# Tuning a nanobody against a glyoxalase family protein

Target, a glyoxalase family protein from Limimaricola: MPVPIFRIFDEALARSFYIDFLGFRVKWEHRFAPGRPLYAEIARGGAVLHLTGHNGDASPGAAAYLPVEGLSAFRDALHAKRNPNARPDIETRPWGDEMIVIDPFSNRLRFCEER

Starting nanobody, numbered sequentially along the chain: QVQLVESGGGSVQAGGSLRLSCAASGSISSLNAMGWYRQAPGKQRELVAAIVNGGITLYADFVKGRFTISRDNAKNTVYLQMNSLKPEDTAVYYCKAYRVDPRAPDGASAYWGQGTQVTVSS

Every structure here, and every gain, loss or tie in binding, is computed rather than measured.

## Trial 1: A110S

After A110S, the binder is predicted to hold the target about as tightly as the starting design, our first reference. Neither alanine nor serine makes a lasting target contact from this CDR3 position, so the added hydroxyl has no evident partner. The reference stays.

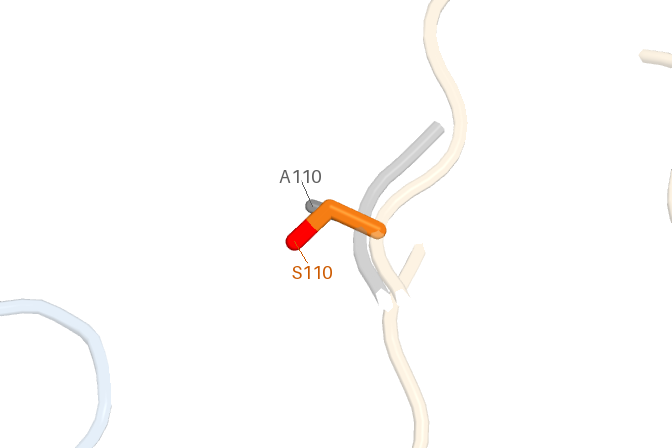
A110S, with no target residue near enough to draw; close-ups show the old side chain in gray, the new one in orange and target residues in blue. The close-ups each come from a single predicted structure, whose polar contacts are dashed; the text goes by what most predictions agree on, which may be fewer bonds.

## Trial 2: V52K, G54T, T57Y

What V52K, G54T and T57Y do to predicted binding is weaken it severely. In the reference CDR2, V52 rests on target P104, G54 grazes target N85, and T57 hydrogen-bonds to target N83. The variant cannot be placed reliably, so its contacts are unknown. A charged lysine seems a poor partner for a proline ring, but any of the three replacements could be responsible. None is kept.

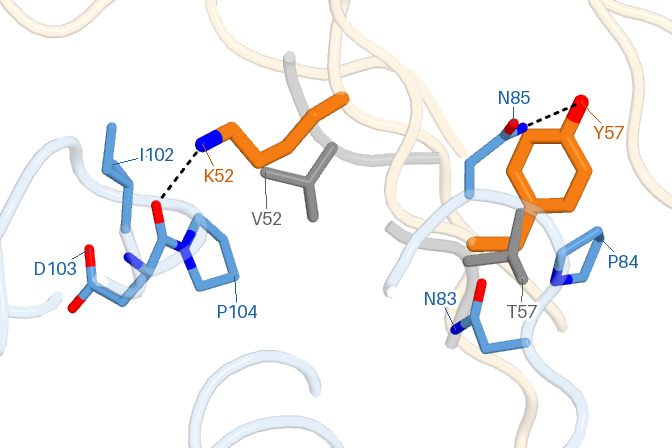
T57Y and V52K, with target N83, P84, N85, I102, D103 and P104.

## Trial 3: L58F, Y98E, V100G

The L58F, Y98E, V100G variant's predicted affinity sinks far below the reference, again without a dependable pose. All three original residues make nonpolar contacts: CDR2's L58 with target helix residues L13, S16 and F17, and CDR3's Y98 and V100 with target F105 and nearby side chains. Glutamate brings charge to this oily surface, glycine removes a side chain, and phenylalanine needs more room. Each is a plausible cost, and the set is dropped.

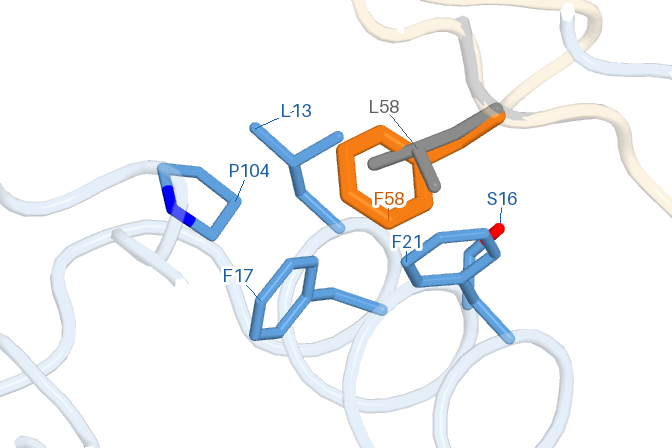
L58F, with the variant laid onto the earlier design's pose, beside target L13, S16, F17, F21 and P104.

## Trial 4: A108G

In the predictions, the binder bearing A108G performs like the reference. The CDR3 alanine leans on target F9, which glycine only brushes. Binder Y98 now reaches F9 and binder L58 reaches target F21, while Y98 loses its hydrogen bond to the target P104 backbone and binder D106 loses its salt bridge to target R7. These shifts may cancel out. A108 stays.

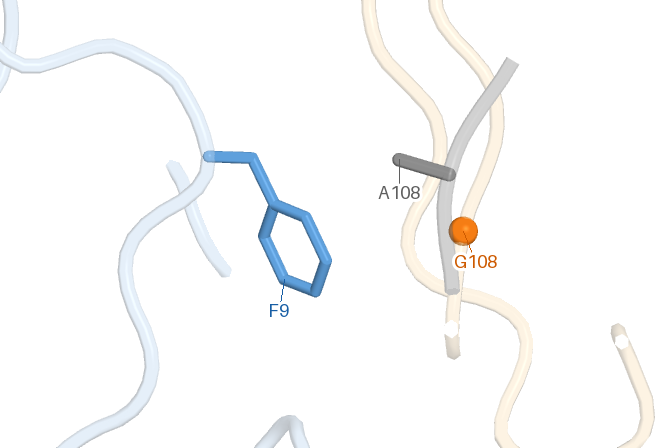
A108G beside target F9.

## Trial 5: N32A, T57I, V100I

Together, N32A, T57I and V100I spare the computed affinity. Alanine gives up the hydrogen bond from CDR1's N32 to target S106. Binder I57 keeps the backbone hydrogen bond to target N83, loses the side-chain one, and meets target N85. Binder I100 covers target F9, P60 and F105 just as valine does. The lost hydrogen bonds appear dispensable here, though added nonpolar contact could be compensating. The reference is unchanged.

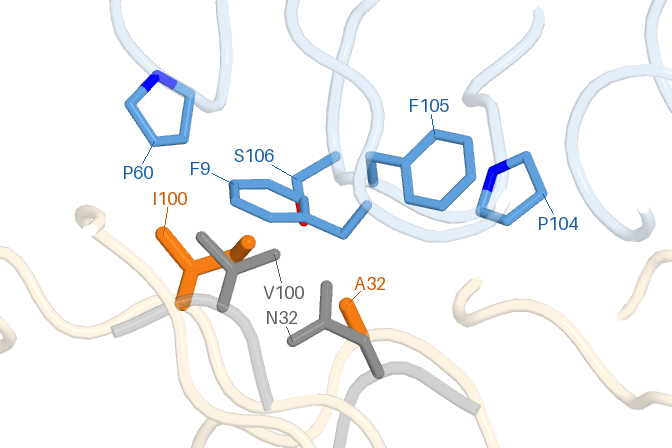
V100I and N32A, with target F9, P60, P104, F105 and S106.

## Trial 6: N32E, P105A, D106E

With N32E, P105A and D106E, the binder is expected to bind less tightly. Binder E32 still hydrogen-bonds to target S106, but the CDR3 contacts change. Position 105 loses its backbone hydrogen bond to target N55, and position 106 leaves both its backbone bond and its salt bridge with target R7 to sit near target E11. Repulsion between those glutamates may contribute, as may loosening the loop by removing proline. The set is not kept.

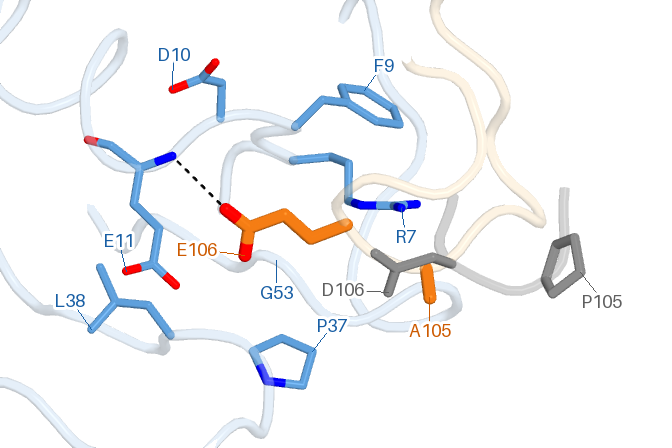
D106E and P105A, with the old binder laid onto the new pose, near target R7, F9, D10 and E11.

## Trial 7: L58T

After L58T, the modelled binder holds the target more loosely than the reference does. Leucine spans L13, S16 and F17 on the target helix, whereas the shorter threonine reaches only S16, with which it forms a hydrogen bond. Because this replacement comes alone, the inference is fairly direct: the new bond does not repay the lost hydrophobic contact. L58 stays.

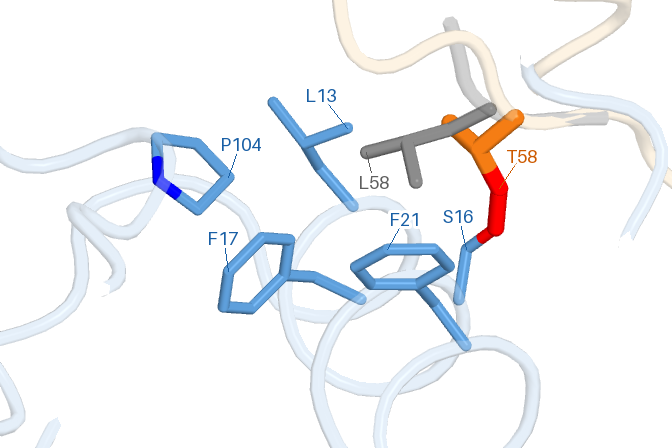
L58T, with target L13, S16, F17, F21 and P104.

## Trial 8: V52L, N53R, S109D

The predicted effect of V52L, N53R and S109D is to strengthen binding. Leucine keeps valine's contact with target P104 and extends to target F17, covering more nonpolar surface. Binder positions 53 in CDR2 and 109 in CDR3 have no steady target partner before or after. V52L offers the most visible explanation, but the new charges could act indirectly, so credit belongs to the set. This variant becomes the reference.

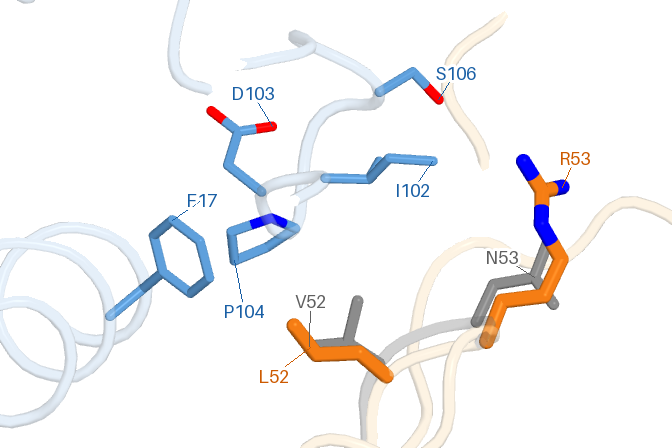
V52L and N53R, with target F17, I102, D103, P104 and S106.

## Trial 9: L31F, K96L, R103S

The L31F, K96L, R103S variant's affinity is predicted to rise above the reference. Binder K96, at the base of CDR3, forms a salt bridge with target D10, which leucine hardly reaches. Binder Y98 now lies against D10 and hydrogen-bonds to it, losing touch with target F105. Binder positions 31 and 103 make no lasting target contact either way.

Salt bridges can be worth little once the cost of stripping water from their charges is paid, but these contacts do not clearly explain the gain. All three replacements enter the reference.

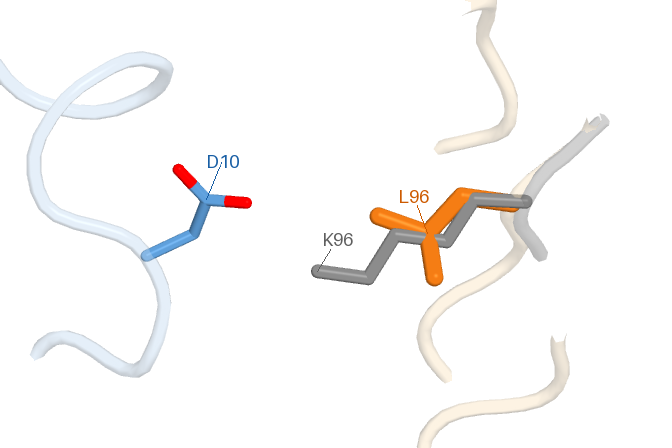
K96L beside target D10.

## Trial 10: Y98L

The binder bearing Y98L outperforms the reference in the predictions. Tyrosine contacts target D10 and L13 and hydrogen-bonds to D10. Leucine gives these up and settles against the rings of target F9 and F105. This single replacement suggests that fitting against that aromatic patch is worth more than the polar link to D10. The variant becomes the reference.

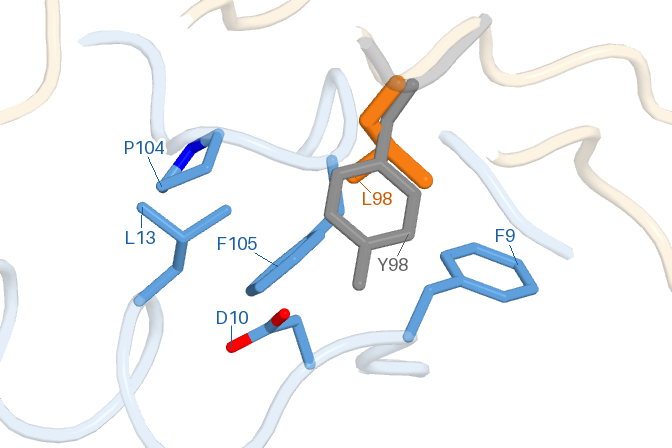
Y98L, with target F9, D10, L13, P104 and F105.

## Trial 11: L52F, T57R, L98F

Combining L52F, T57R and L98F badly compromises predicted affinity. Binder F52 keeps target F17 and P104 and adds L13, while binder F98 retains target F9 and F105. Binder R57 lies against target N85 but loses all hydrogen bonding to N83, including through its backbone. That loss may matter, or the rigid rings may fit less well than leucines despite having similar neighbors. The reference stays.

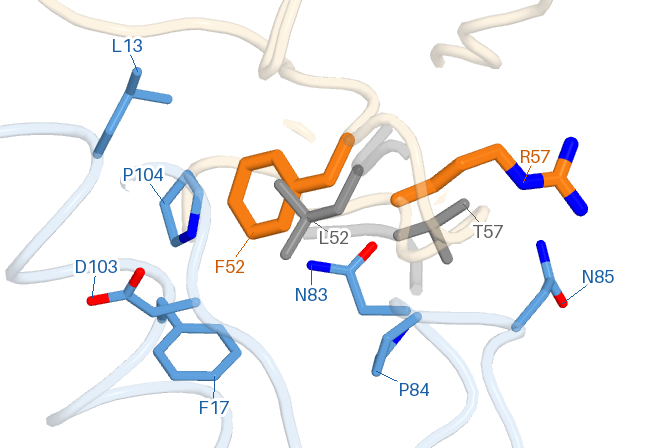
L52F and T57R, with target L13, F17, N83, N85 and P104.

## Trial 12: N32L, T57W, V100R

With N32L, T57W and V100R, the binder is expected to bind far less tightly. Binder L32 trades its hydrogen bond to target S106 for close contact with F105 and S106. Binder W57 keeps only the backbone bond to target N83 and spreads over P84 and N85. Binder R100 leaves target F9 and F105 for P60, and binder D106 loses its backbone bond to target R7.

Putting charge in place of valine at the aromatic patch is a plausible cost, though it is not isolated. The set is dropped.

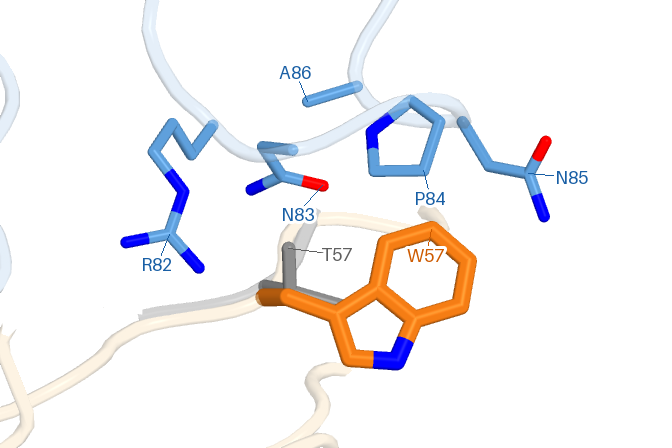
T57W, with target R82, N83, P84, N85 and A86.

## Trial 13: A50Q, L58Y, L98M

After A50Q, L58Y and L98M, the binder is predicted to hold on much more loosely than the reference, and in a different pose. CDR2's A50 only skims target L13, whereas glutamine hydrogen-bonds to target S106 and the backbone of D103 and P104. Binder position 58 abandons target S16, F17 and F21 for I102 and R108, while M98 stays with target F9 and F105.

The larger CDR2 side chains may not fit the original arrangement, and the new hydrogen bonds apparently cannot make up for leaving it. Nothing is carried forward.

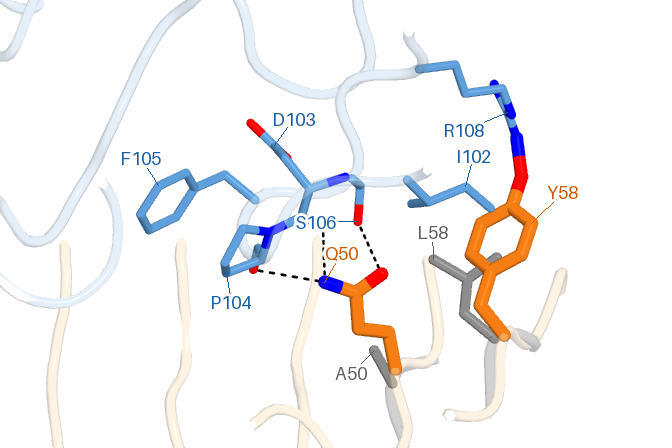
L58Y and A50Q, with the old binder laid onto the new pose, near target I102, D103, P104, S106 and R108.

## Trial 14: T57Y, L58K, P105E

What T57Y, L58K and P105E do to modelled binding is weaken it greatly. Binder Y57 retains only the backbone bond to target N83, and position 105 still just grazes target N55. Binder K58 forms a salt bridge with target D20 but gives up F17 and F21, and binder L52 also slips off F17. As with L58T, a polar gain accompanies a hydrophobic loss, which probably contributes to the decline. The reference stays.

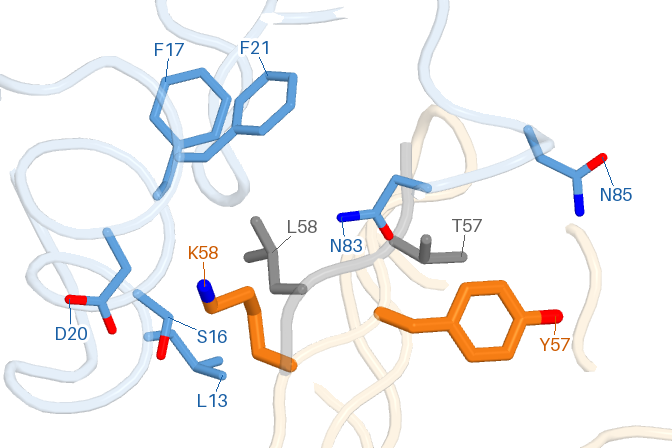
L58K and T57Y, with target S16, F17, D20, F21, N83 and N85.

## Trial 15: D106S

The D106S variant's predicted affinity stays level with the reference. By this stage, binder D106 holds target R7 only through a backbone hydrogen bond, which serine makes too. The negative charge therefore seems unnecessary, suggesting that trial 6 involved more than a lost salt bridge. With no gain, D106 remains.

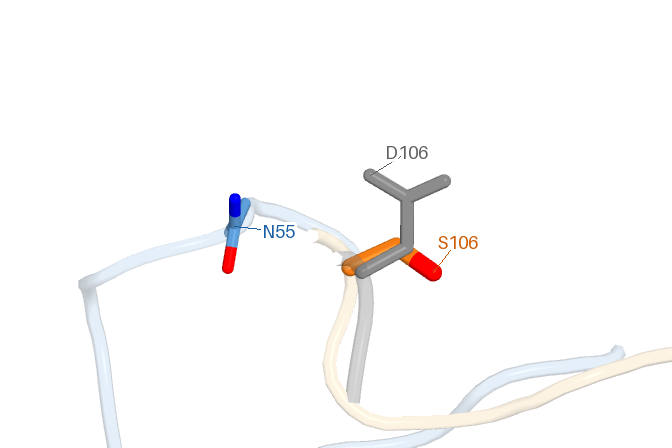
D106S, with target N55.

## Trial 16: T57I

The binder bearing T57I is computed to perform like the reference. Isoleucine lacks threonine's hydroxyl and loses the side-chain hydrogen bond to target N83, but the backbone bond survives. In line with trial 5, the hydroxyl appears optional when another compact, beta-branched residue takes its place. T57 is retained.

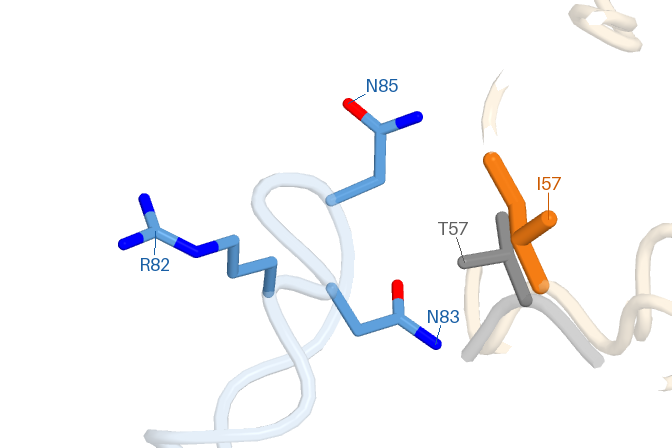
T57I, with target R82, N83 and N85.

## Trial 17: G54L, T57Y, L58K

The G54L, T57Y and L58K replacements sharply compromise predicted affinity. Binder position 54 goes from brushing target A86 to resting on I102. Binder Y57 keeps its backbone bond to target N83 and swaps the side-chain bond for one to N85. Binder K58 again pairs with target D20 at the expense of F17 and F21, and binder L52 again loses F17. The repeat of trial 14 implicates T57Y and L58K without separating them. The set is dropped.

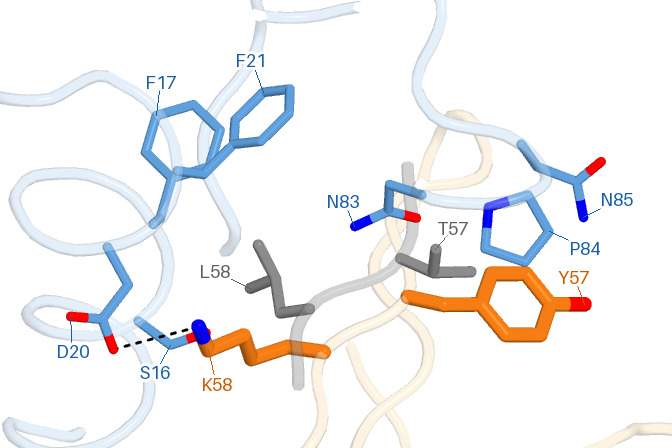
L58K and T57Y, with target S16, F17, D20, F21, N83 and N85.

## Trial 18: L52F, Y59Q, G107Y

With L52F, Y59Q and G107Y, the binder is expected to bind much less tightly. Binder F52 touches target F17 and P104 as leucine does, and Q59 loses tyrosine's faint contact with target S16 and R82. Binder Y107 presses on target F9 and P60, which glycine only skims, while neighboring D106 loses its backbone bond to target R7.

The contacts alone hardly explain so large a drop. Replacing glycine may strain CDR3, and L52F is shared with trial 11, but neither explanation is tested alone. The reference stays.

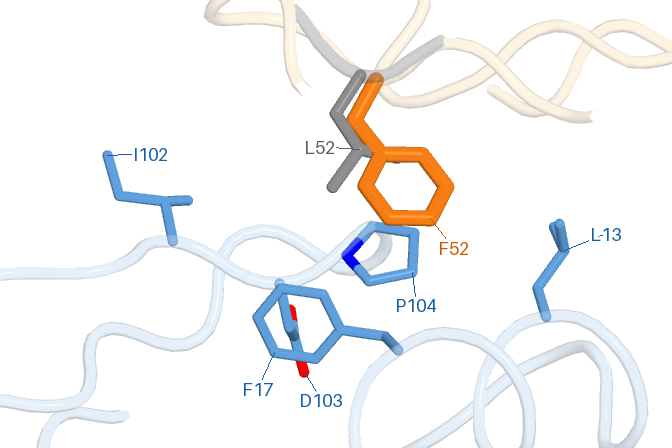
L52F, with target L13, F17, I102, D103 and P104.

## Trial 19: G54T, P102L, P105T

After G54T, P102L and P105T, the binder is predicted to hold on about as tightly as the reference. Binder T54 reaches target I102, L102 finds target P60 and S106 where proline had no steady partner, and T105 makes only glancing contacts. Binder D106 exchanges its backbone bond to target R7 for a salt bridge. These parts of the loops seem able to rearrange with little net effect, and the set is not adopted.

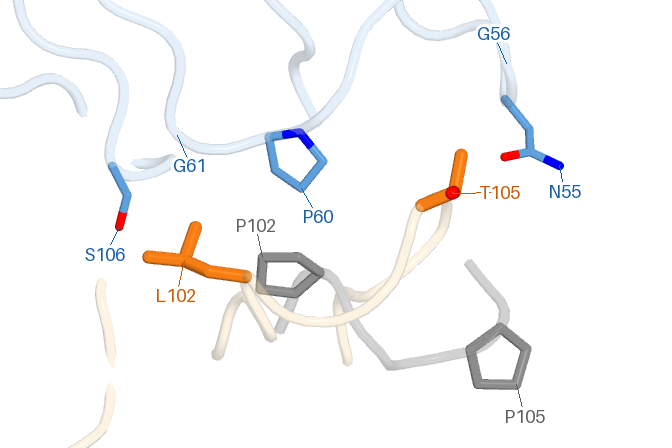
P102L and P105T, with target N55, G56, P60, G61 and S106.

## What the predictions favor

The best design overall comes from trial 10 and carries L31F, V52L, N53R, K96L, Y98L, R103S and S109D. It has a confidently modelled interface and is predicted to bind far better than the starting design.

Final nanobody: QVQLVESGGGSVQAGGSLRLSCAASGSISSFNAMGWYRQAPGKQRELVAAILRGGITLYADFVKGRFTISRDNAKNTVYLQMNSLKPEDTAVYYCLALRVDPSAPDGADAYWGQGTQVTVSS

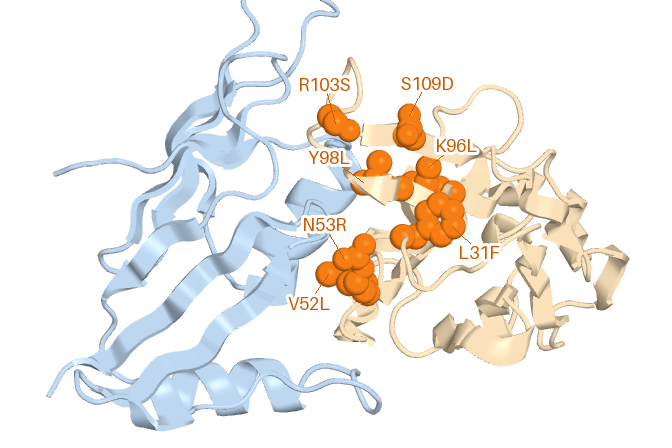
The whole final complex, with the target in pale blue, the binder in pale orange and side chains that differ from the start as orange spheres.

The predictions favor medium-sized aliphatic side chains on two hydrophobic areas of the target. Around target F17, binder L58 covers S16, F17 and F21, L52 bridges F17 and P104, and I56 meets F21. At target F9 and F105, they favor leucine at binder position 98 and valine at 100, where isoleucine is tolerated in combination. The leucines at 58 and 98 have the firmest support, since single replacements test both.

Around these areas, framework residues Y37 and L47 contact target A12, with Y37 also hydrogen-bonding to D10 and L47 touching L13. Binder N32 hydrogen-bonds to target S106, and the backbones of positions 57 and 106 bond to target N83 and R7. Threonine or isoleucine suits 57, and aspartate or serine suits 106.

The predictions argue against giving up hydrophobic contact for a hydrogen bond or salt bridge, especially at binder position 58. They also discourage phenylalanine or lysine at 52, large residues at 57, and charge at 98 or 100, although these warnings rest on combined replacements.